The surface that this binder covers is a mostly greasy patch made of helix faces and the loops beside them, with charged residues around it. It belongs to an AfsR/SARP family transcriptional regulator from an unclassified Streptomyces, and the sequence used here may be one domain of it. Regulators of this family are best known for switching on antibiotic production.

Target sequence: MEHEESLRFEILGPLRATLGPSELDLGFPQQRALLALLLVRAGRPVPAGEIVAVLSSEGAAPSAMNVVRRYVGSLRRLLEPGLPPRAPGRRLSRGADGYRLEAAEDEVDSAQIQGSDQAGQA

The binder is a nanobody, a single antibody domain that reaches its target mainly through three loops, CDR1, CDR2 and CDR3. Its residues are numbered sequentially along the chain, not by an antibody scheme.

Starting nanobody: QVQLQESGGGLVQAGGSLRLSCAASGYIRYFLFMGWYRQAPGKEREFVAAILSAGRTFYADSVKGRFTISRDNAKNTVYLQMNSLKPEDTAVYYCAALVVLPDLVYYWGQGTQVTVSS

This is the structural model for those sequences.
Amino acid sequence: MEHEESLRFEILGPLRATLGPSELDLGFPQQRALLALLLVRAGRPVPAGEIVAVLSSEGAAPSAMNVVRRYVGSLRRLLEPGLPPRAPGRRLSRGADGYRLEAAEDEVDSAQIQGSDQAGQA
Amino acid sequence: QVQLQESGGGLVQAGGSLRLSCAASGYIRYFLFMGWYRQAPGKEREFVAAILSAGRTFYADSVKGRFTISRDNAKNTVYLQMNSLKPEDTAVYYCAALVVLPDLVYYWGQGTQVTVSS
């Protein structure tokens, strides 16, 4: 409670995210795809135009950026509970170069898909 | 739709090597990763190795140090170099890819048999 809950991701099997003991409900298909895209790029910004190009299959609407912002907001609420409305995310942030998800290497597929982690590092 | 075609399986003696290939074709919007899974008779399919679109690789503990995954982006092809093979590596090896369409979709190849004799 006094420390932030541990956040873990699995992408090599079904996409999953857990915060402490709780598995998160990752929502609609495009929101799940956004999370997956950010995870494979963890620590690096993904330009908003690239997000639109990947997630918008055909005939992207002029308001596609509004859709991306809504998905980002939803993911922030899931991954960083307790953030005030409209607060910038610490895990999922926006900068000049796009959106970035901060996830350490040991937070992605560290526990289950790779078998036992013999280094014991999380 | 995406189609995955494996090749390179076969029979090899323990201690030997094989190289599996998986070529992806069809409509490919965006690969998140490509990888290999295997299934021995009477067992559950298990993860072997994967390479993410950004180049990071993952390996099951049972194959670390012996198997190497690599990718040729120009050909949309991944390879699994399998060295120091053991009878326990005997399985059908499946290529897998995670793509965006716009949902997350896993594609699987038909599998290629690898048999390691002692």

The structures, contacts and binding effects described here are all computed, and however plausible they look, none has been measured.

On the target, Ala33, Ala36, Leu37 and Val40 offer a hydrophobic helix face, while Ile11, Leu12 and Gly13 form a loop next to it. In the starting model, the binder's CDR1 places Leu32 against the helix and Phe33 against the loop. From CDR3, Leu98 meets Ile11, Leu104 nestles among Leu15, Arg32, Ala33 and Ala36, and Tyr106 hydrogen-bonds to the loop's backbone. Arg29, also in CDR1, reaches the backbone of Val54 and Ser56. Each trial below changes the baseline, meaning the best design so far, and is compared with it.

**Trial 1: Arg56Asn**

The mutation Arg56Asn, in CDR2, is predicted to diminish binding, so the baseline stays as it is. In the baseline, the binder's Arg56 lies against the target's Glu105, a pairing of opposite charges. Asn56 is shorter and neutral, and the model does not place it with confidence. The likely cost is the loss of a long, positively charged side chain beside an acidic residue.

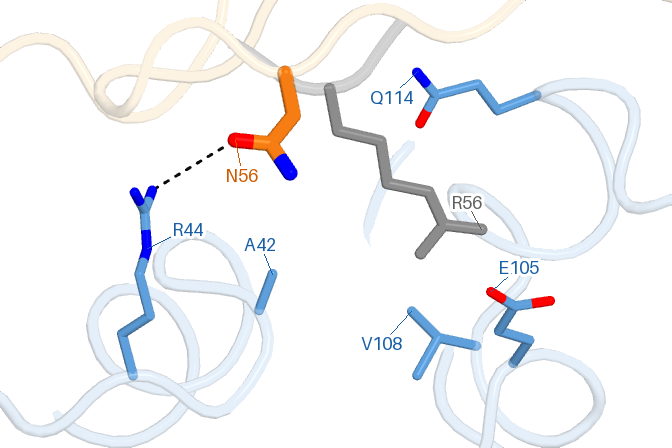
Arg56Asn in close-up, with the old side chain in gray, the new one in orange and target residues including Ala42, Arg44 and Glu105 in blue. Dashes in these pictures mark polar contacts in a single prediction; some don't hold up in repeat predictions, and the text doesn't count them.

**Trial 2: Leu32Tyr**

With Leu32Tyr, in CDR1, the design ranks lower in silico, and the baseline is kept. Leu32 sits against the target's Ala36, Leu37 and Val40, a purely hydrophobic contact. Tyr32 has no reliably modelled position there. A plausible reading is that the larger aromatic ring does not fit a space that suits leucine.

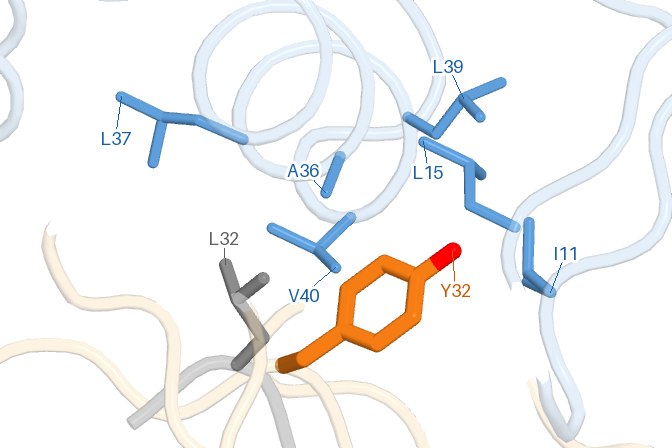
Leu32Tyr in close-up, with the target's Ala36, Leu37 and Val40 among the residues drawn.

**Trial 3: Asp103Gly**

Asp103Gly, in CDR3, leaves the predicted binding about the same, and the baseline does not change. Asp103 rests against the target's Pro29. Gly103, with no side chain, makes only faint contact with Pro29 and Gln30. The near-tie suggests that the aspartate's contact contributes little.

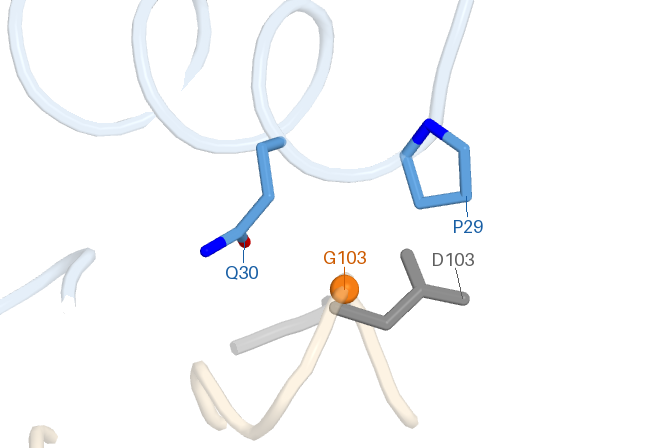
Asp103Gly in close-up, beside the target's Pro29 and Gln30.

**Trial 4: Ala50Phe**

Ala50Phe, in CDR2, is predicted to diminish binding by a large margin, and the baseline stands. Ala50 is a small residue that only grazes the target's Leu12. Phe50 is far bulkier, and its placement is uncertain in the model. Leu12 is hydrophobic, so greasiness alone should not be the trouble; more probably, there is too little room for the ring.

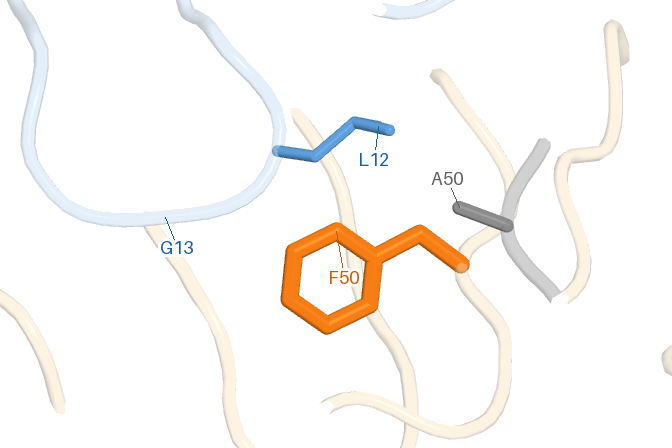
Ala50Phe in close-up, next to the target's Leu12 and Gly13.

**Trial 5: Phe58Lys**

Phe58Lys, in CDR2, is predicted to boost binding, and the mutation is carried into the new baseline. Phe58 lies against the target's Leu12, and Lys58 still does, through the carbon chain that leads to its charged end. Elsewhere, Arg56 loses its contact with Glu105. The contacts listed show no new partner for the lysine, but its positive charge probably suits a neighborhood that includes the acidic Asp109.

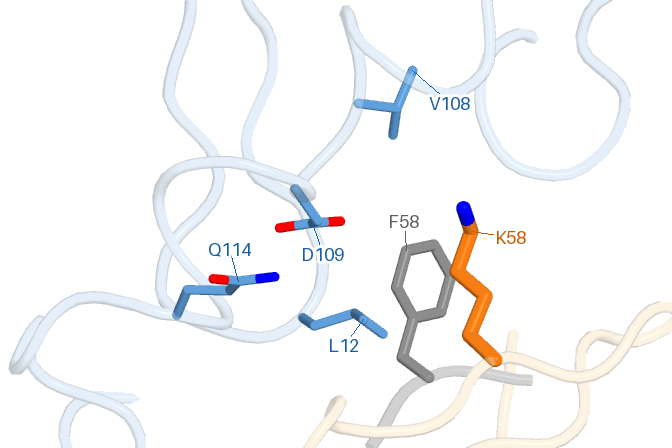
Phe58Lys in close-up, with the target's Leu12, Val108, Asp109 and Gln114.

**Trial 6: Leu32Arg**

Leu32Arg returns to the CDR1 position of trial 2, and this time the design ranks far lower. The baseline, now with Lys58, is retained. Leu32 still rests on Ala36, Leu37 and Val40 of the target, whereas Arg32 has no dependable position. An arginine is both longer and charged, and burying that charge against a hydrophobic helix face is probably costly.

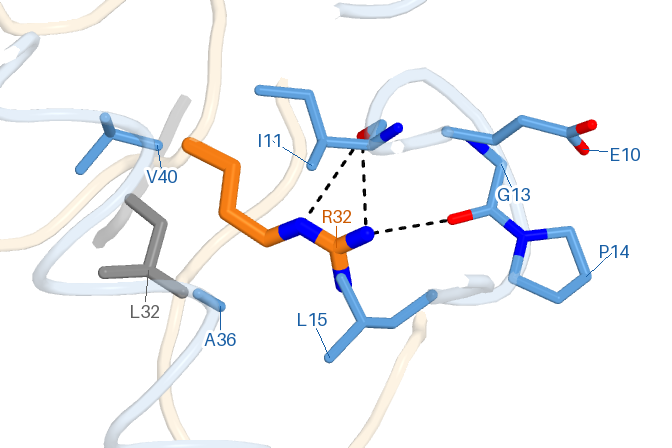
Leu32Arg in close-up, with target residues including Leu15, Ala36 and Val40.

**Trial 7: Leu104Tyr**

Leu104Tyr, in CDR3, underperforms the baseline in silico and is not kept. Leu104 is enclosed by the target's Leu15, Arg32, Ala33 and Ala36. Tyr104 keeps all of these except Arg32, but two neighbors suffer: Leu98 no longer touches Ile11, and Tyr106 loses its hydrogen bond to Ile11's backbone. It may be that the bulkier ring fits less well here and disturbs the contacts around it.

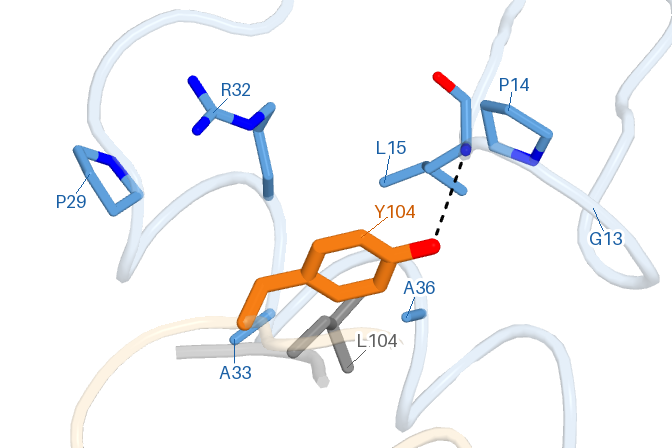
Leu104Tyr in close-up, with the target's Leu15, Arg32, Ala33 and Ala36 among the residues drawn.

**Trial 8: Leu98Ile**

Leu98Ile, also in CDR3, is predicted to diminish binding, leaving the baseline in place. Leu98 touches the target's Ile11, while Ile98 makes no lasting contact with the target. The two side chains have the same number of atoms and similar greasiness. What differs is where they branch, so shape is the likeliest cause.

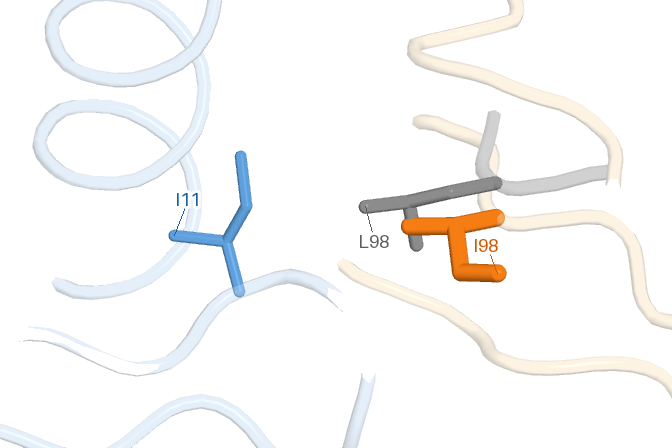
Leu98Ile in close-up, facing the target's Ile11.

**Trial 9: Tyr30Asp**

Tyr30Asp, in CDR1, ranks far lower than the baseline, which is unchanged. Tyr30 lies against the target's Leu37 and Val54 and also hydrogen-bonds to Glu50. Asp30 keeps no stable contact, and the neighboring Arg29 loses its hydrogen bond to the backbone of Ser56. The short, negative aspartate offers little to the hydrophobic residues and would probably be repelled by Glu50.

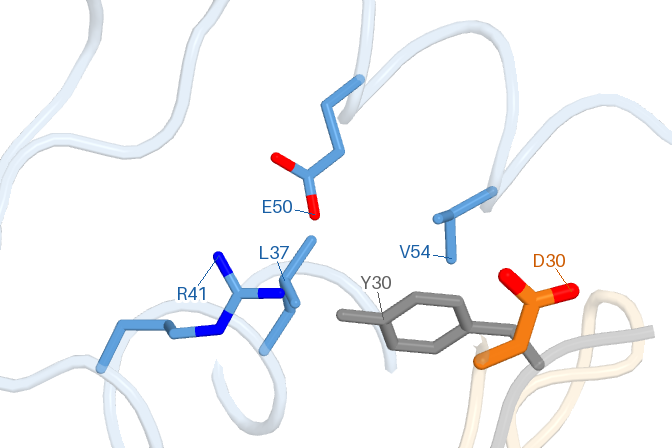
Tyr30Asp in close-up, with the target's Leu37, Arg41, Glu50 and Val54.

**Trial 10: Tyr106Trp**

Tyr106Trp, in CDR3, is predicted to boost binding strongly, and the baseline now includes Trp106. The side chain of Tyr106 hydrogen-bonds to the backbone of the target's Ile11 and Gly13 and rests against Gly13. Trp106 gives up those hydrogen bonds and instead lies against both Leu12 and Gly13. The broader aromatic surface it lays over this loop seems to be worth more than the lost bonds.

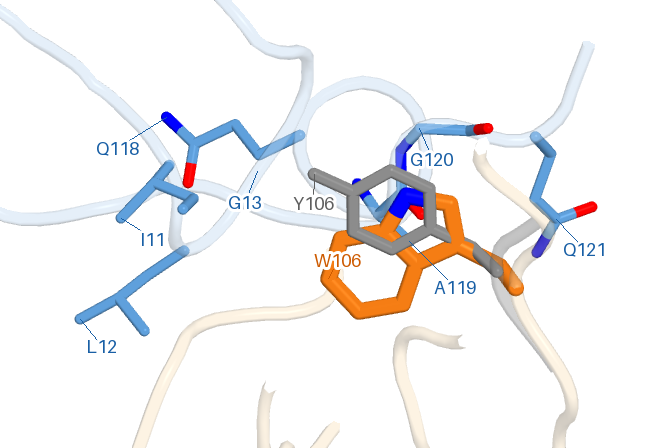
Tyr106Trp in close-up, with the target's Ile11, Leu12 and Gly13 among the residues drawn.

**Trial 11: Asp103Ser**

Asp103Ser makes next to no difference to the predicted ranking, and the baseline remains. Asp103 again sits against the target's Pro29, and the smaller, neutral Ser103 just reaches it. Glycine gave a similar result in trial 3. Neither the charge nor the size of this side chain appears to matter much.

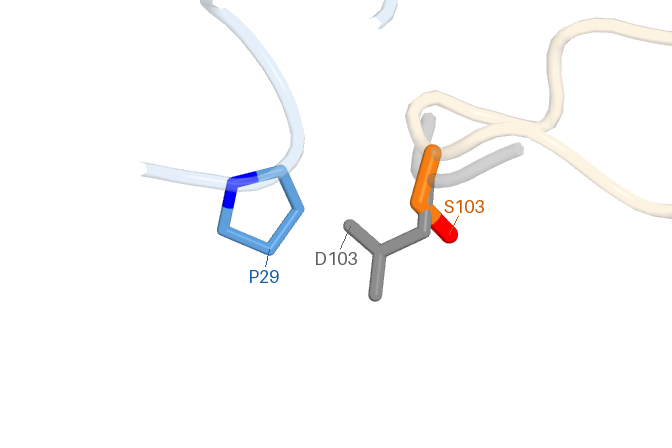
Asp103Ser in close-up, beside the target's Pro29.

**Trial 12: Arg56Phe**

Arg56Phe is predicted to diminish binding, and the baseline keeps its arginine. In the current model, Arg56 hydrogen-bonds to the backbone of the target's Ala42, even though it lies close to Arg44, which has the same charge. Phe56 rests against Ala42 and Arg44 and leaves the like charges behind, yet the design still ranks lower. The hydrogen bond, which phenylalanine cannot make, is probably the greater loss.

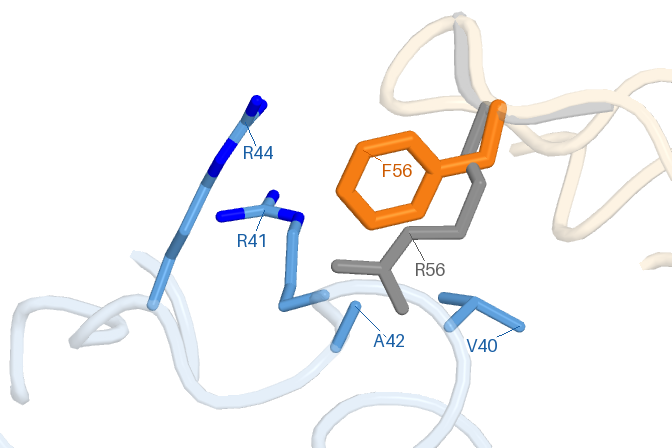
Arg56Phe in close-up, with the target's Val40, Arg41, Ala42 and Arg44.

**Trial 13: Arg29Met**

Arg29Met, in CDR1, ranks lower than the baseline and is set aside. Arg29 hydrogen-bonds to the backbone of the target's Ala53, Val54 and Ser56, and it also lies against Ser56. Met29 holds no steady contact, and nearby Tyr30 loses its hold on Leu37. Methionine is long enough to reach out but has no polar group with which to replace those hydrogen bonds, which likely explains the drop.

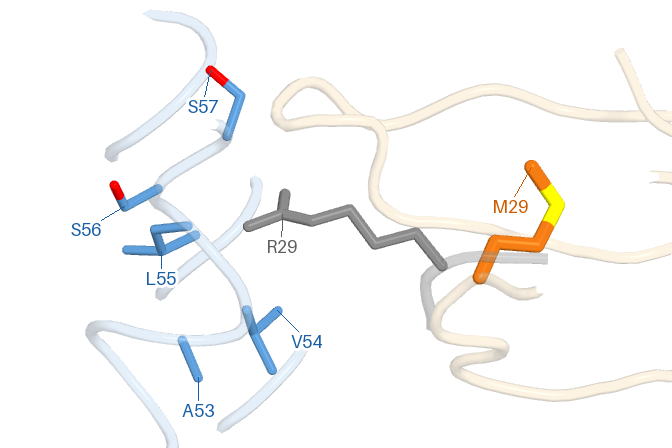
Arg29Met in close-up, with target residues including Ala53, Val54 and Ser56.

**Trial 14: Leu32Phe**

Leu32Phe is predicted to diminish binding by a wide margin, so Leu32 stays in the baseline. Phe32 still meets the target's Ala36 and Leu37 but loses Val40, and the whole binder shifts in the model. Tyr30 picks up a hydrogen bond to Arg41, without rescuing the ranking. Phenylalanine is as hydrophobic as the position could ask for, so size or shape is the probable problem, as the tyrosine of trial 2 also hinted.

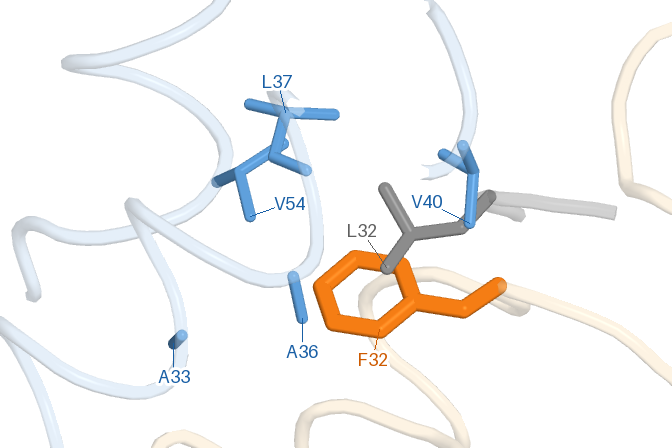
Leu32Phe in close-up, with the target's Ala36, Leu37 and Val40 among the residues drawn.

**Trial 15: Trp106Asn**

Trp106Asn ranks far below the baseline, which keeps its tryptophan. Trp106 covers the target's Leu12 and Gly13, while Asn106 makes only marginal contact with Gly13. A small polar side chain cannot supply the broad aromatic surface that this loop appears to favor.

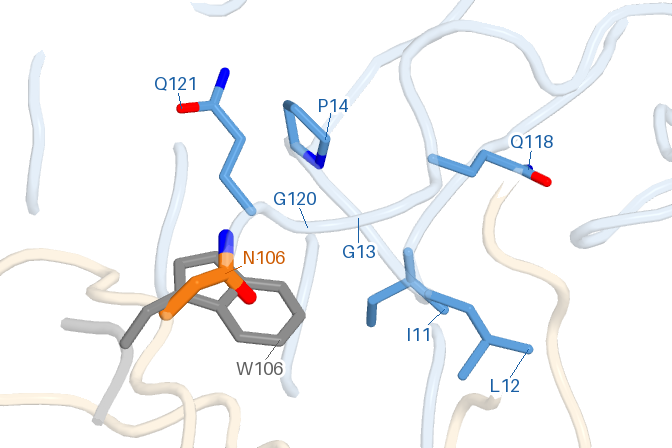
Trp106Asn in close-up, with the target's Leu12, Gly13 and Pro14 among the residues drawn.

**Trial 16: Pro102Gly**

Pro102Gly, in CDR3, outperforms the baseline in silico and joins it. The contacts do not explain why. Pro102 only skims the target's Gln30, Ala33 and Leu55; Gly102 is just as lightly engaged, with Pro29, Gln30 and Ala33, and Arg29 even loses its hydrogen bond to Val54's backbone. Glycine does make a loop more flexible than proline does, so CDR3 may settle better, but that remains a guess.

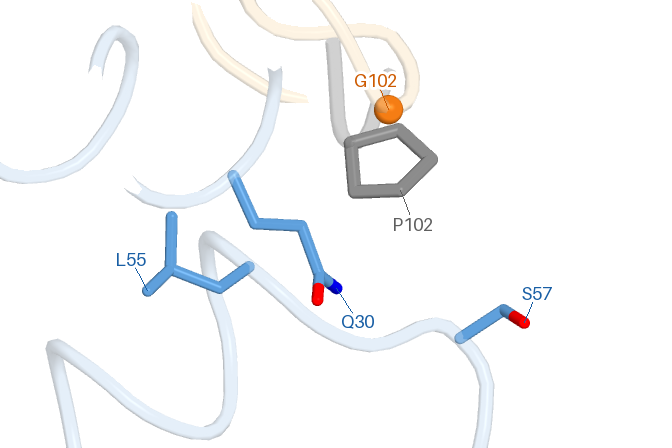
Pro102Gly in close-up, with the target's Gln30, Leu55 and Ser57.

**Trial 17: Arg56Met**

Arg56Met is predicted to diminish binding, and the baseline is unchanged. Arg56 hydrogen-bonds to Ala42's backbone, again near the target's Arg44. Met56 lies against Ala42 and Glu105 but cannot make that bond. Other contacts go too: Phe47 with Gln112, the salt bridge from Lys58 to Asp109, and a backbone hydrogen bond between Asp61 and Ile113. Losing arginine's polar, charged end is the simplest explanation.

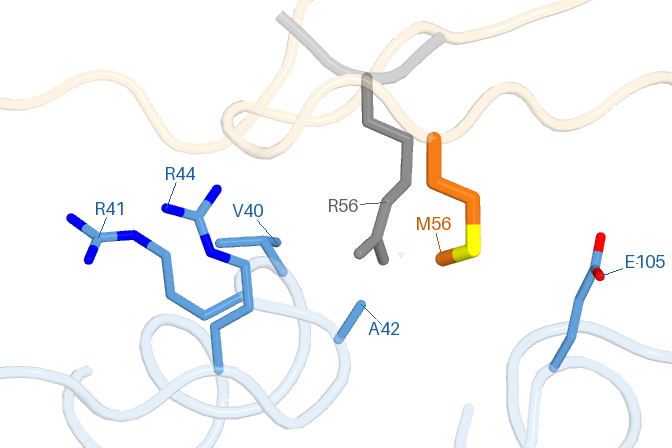
Arg56Met in close-up, with the target's Ala42, Arg44 and Glu105 among the residues drawn.

**The best design**

The overall best is the baseline left after the last trial, which carries Phe58Lys/Tyr106Trp/Pro102Gly. It is predicted to bind far better than the starting nanobody, and its interface is modelled with confidence.

Best design: QVQLQESGGGLVQAGGSLRLSCAASGYIRYFLFMGWYRQAPGKEREFVAAILSAGRTKYADSVKGRFTISRDNAKNTVYLQMNSLKPEDTAVYYCAALVVLGDLVWYWGQGTQVTVSS

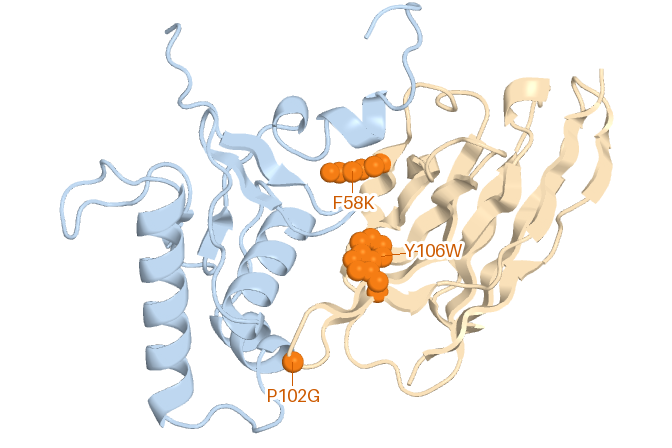
The whole complex of the best design, with the target in pale blue, the binder in pale orange and the side chains that differ from the start shown as orange spheres.

**What this target wants from a binder**

The predictions favor a hydrophobic core with polar anchors around it. At position 32, against Ala36, Leu37 and Val40, they favor leucine: tyrosine, phenylalanine and arginine all rank lower, so neither a ring nor a charge belongs there. Leucine is also preferred at 104 over tyrosine, and at 98 over isoleucine, though each of those rests on one comparison. Position 50 calls for something small, since phenylalanine costs a great deal.

At 106, facing Leu12 and Gly13, a broad aromatic residue does best, with tryptophan ahead of tyrosine and asparagine far behind. Tyr30 is worth keeping for its mix of ring and polar group, and aspartate is a poor substitute.

Around this core, Arg29 and Arg56 hydrogen-bond to the target's backbone. Methionine fails to replace either, and asparagine and phenylalanine also fall short at 56. At 58, lysine is favored over phenylalanine; in the best design it forms a salt bridge with Asp109, which may be part of its advantage.

Position 103 tolerates aspartate, glycine or serine, so it offers little to gain from these changes. Glycine at 102 is favored over proline for reasons the contacts leave open. Above all, the predictions advise against forcing bulk into tight spots, placing charge against the greasy helix, or trading a hydrogen-bonding arginine for a side chain that merely touches the surface.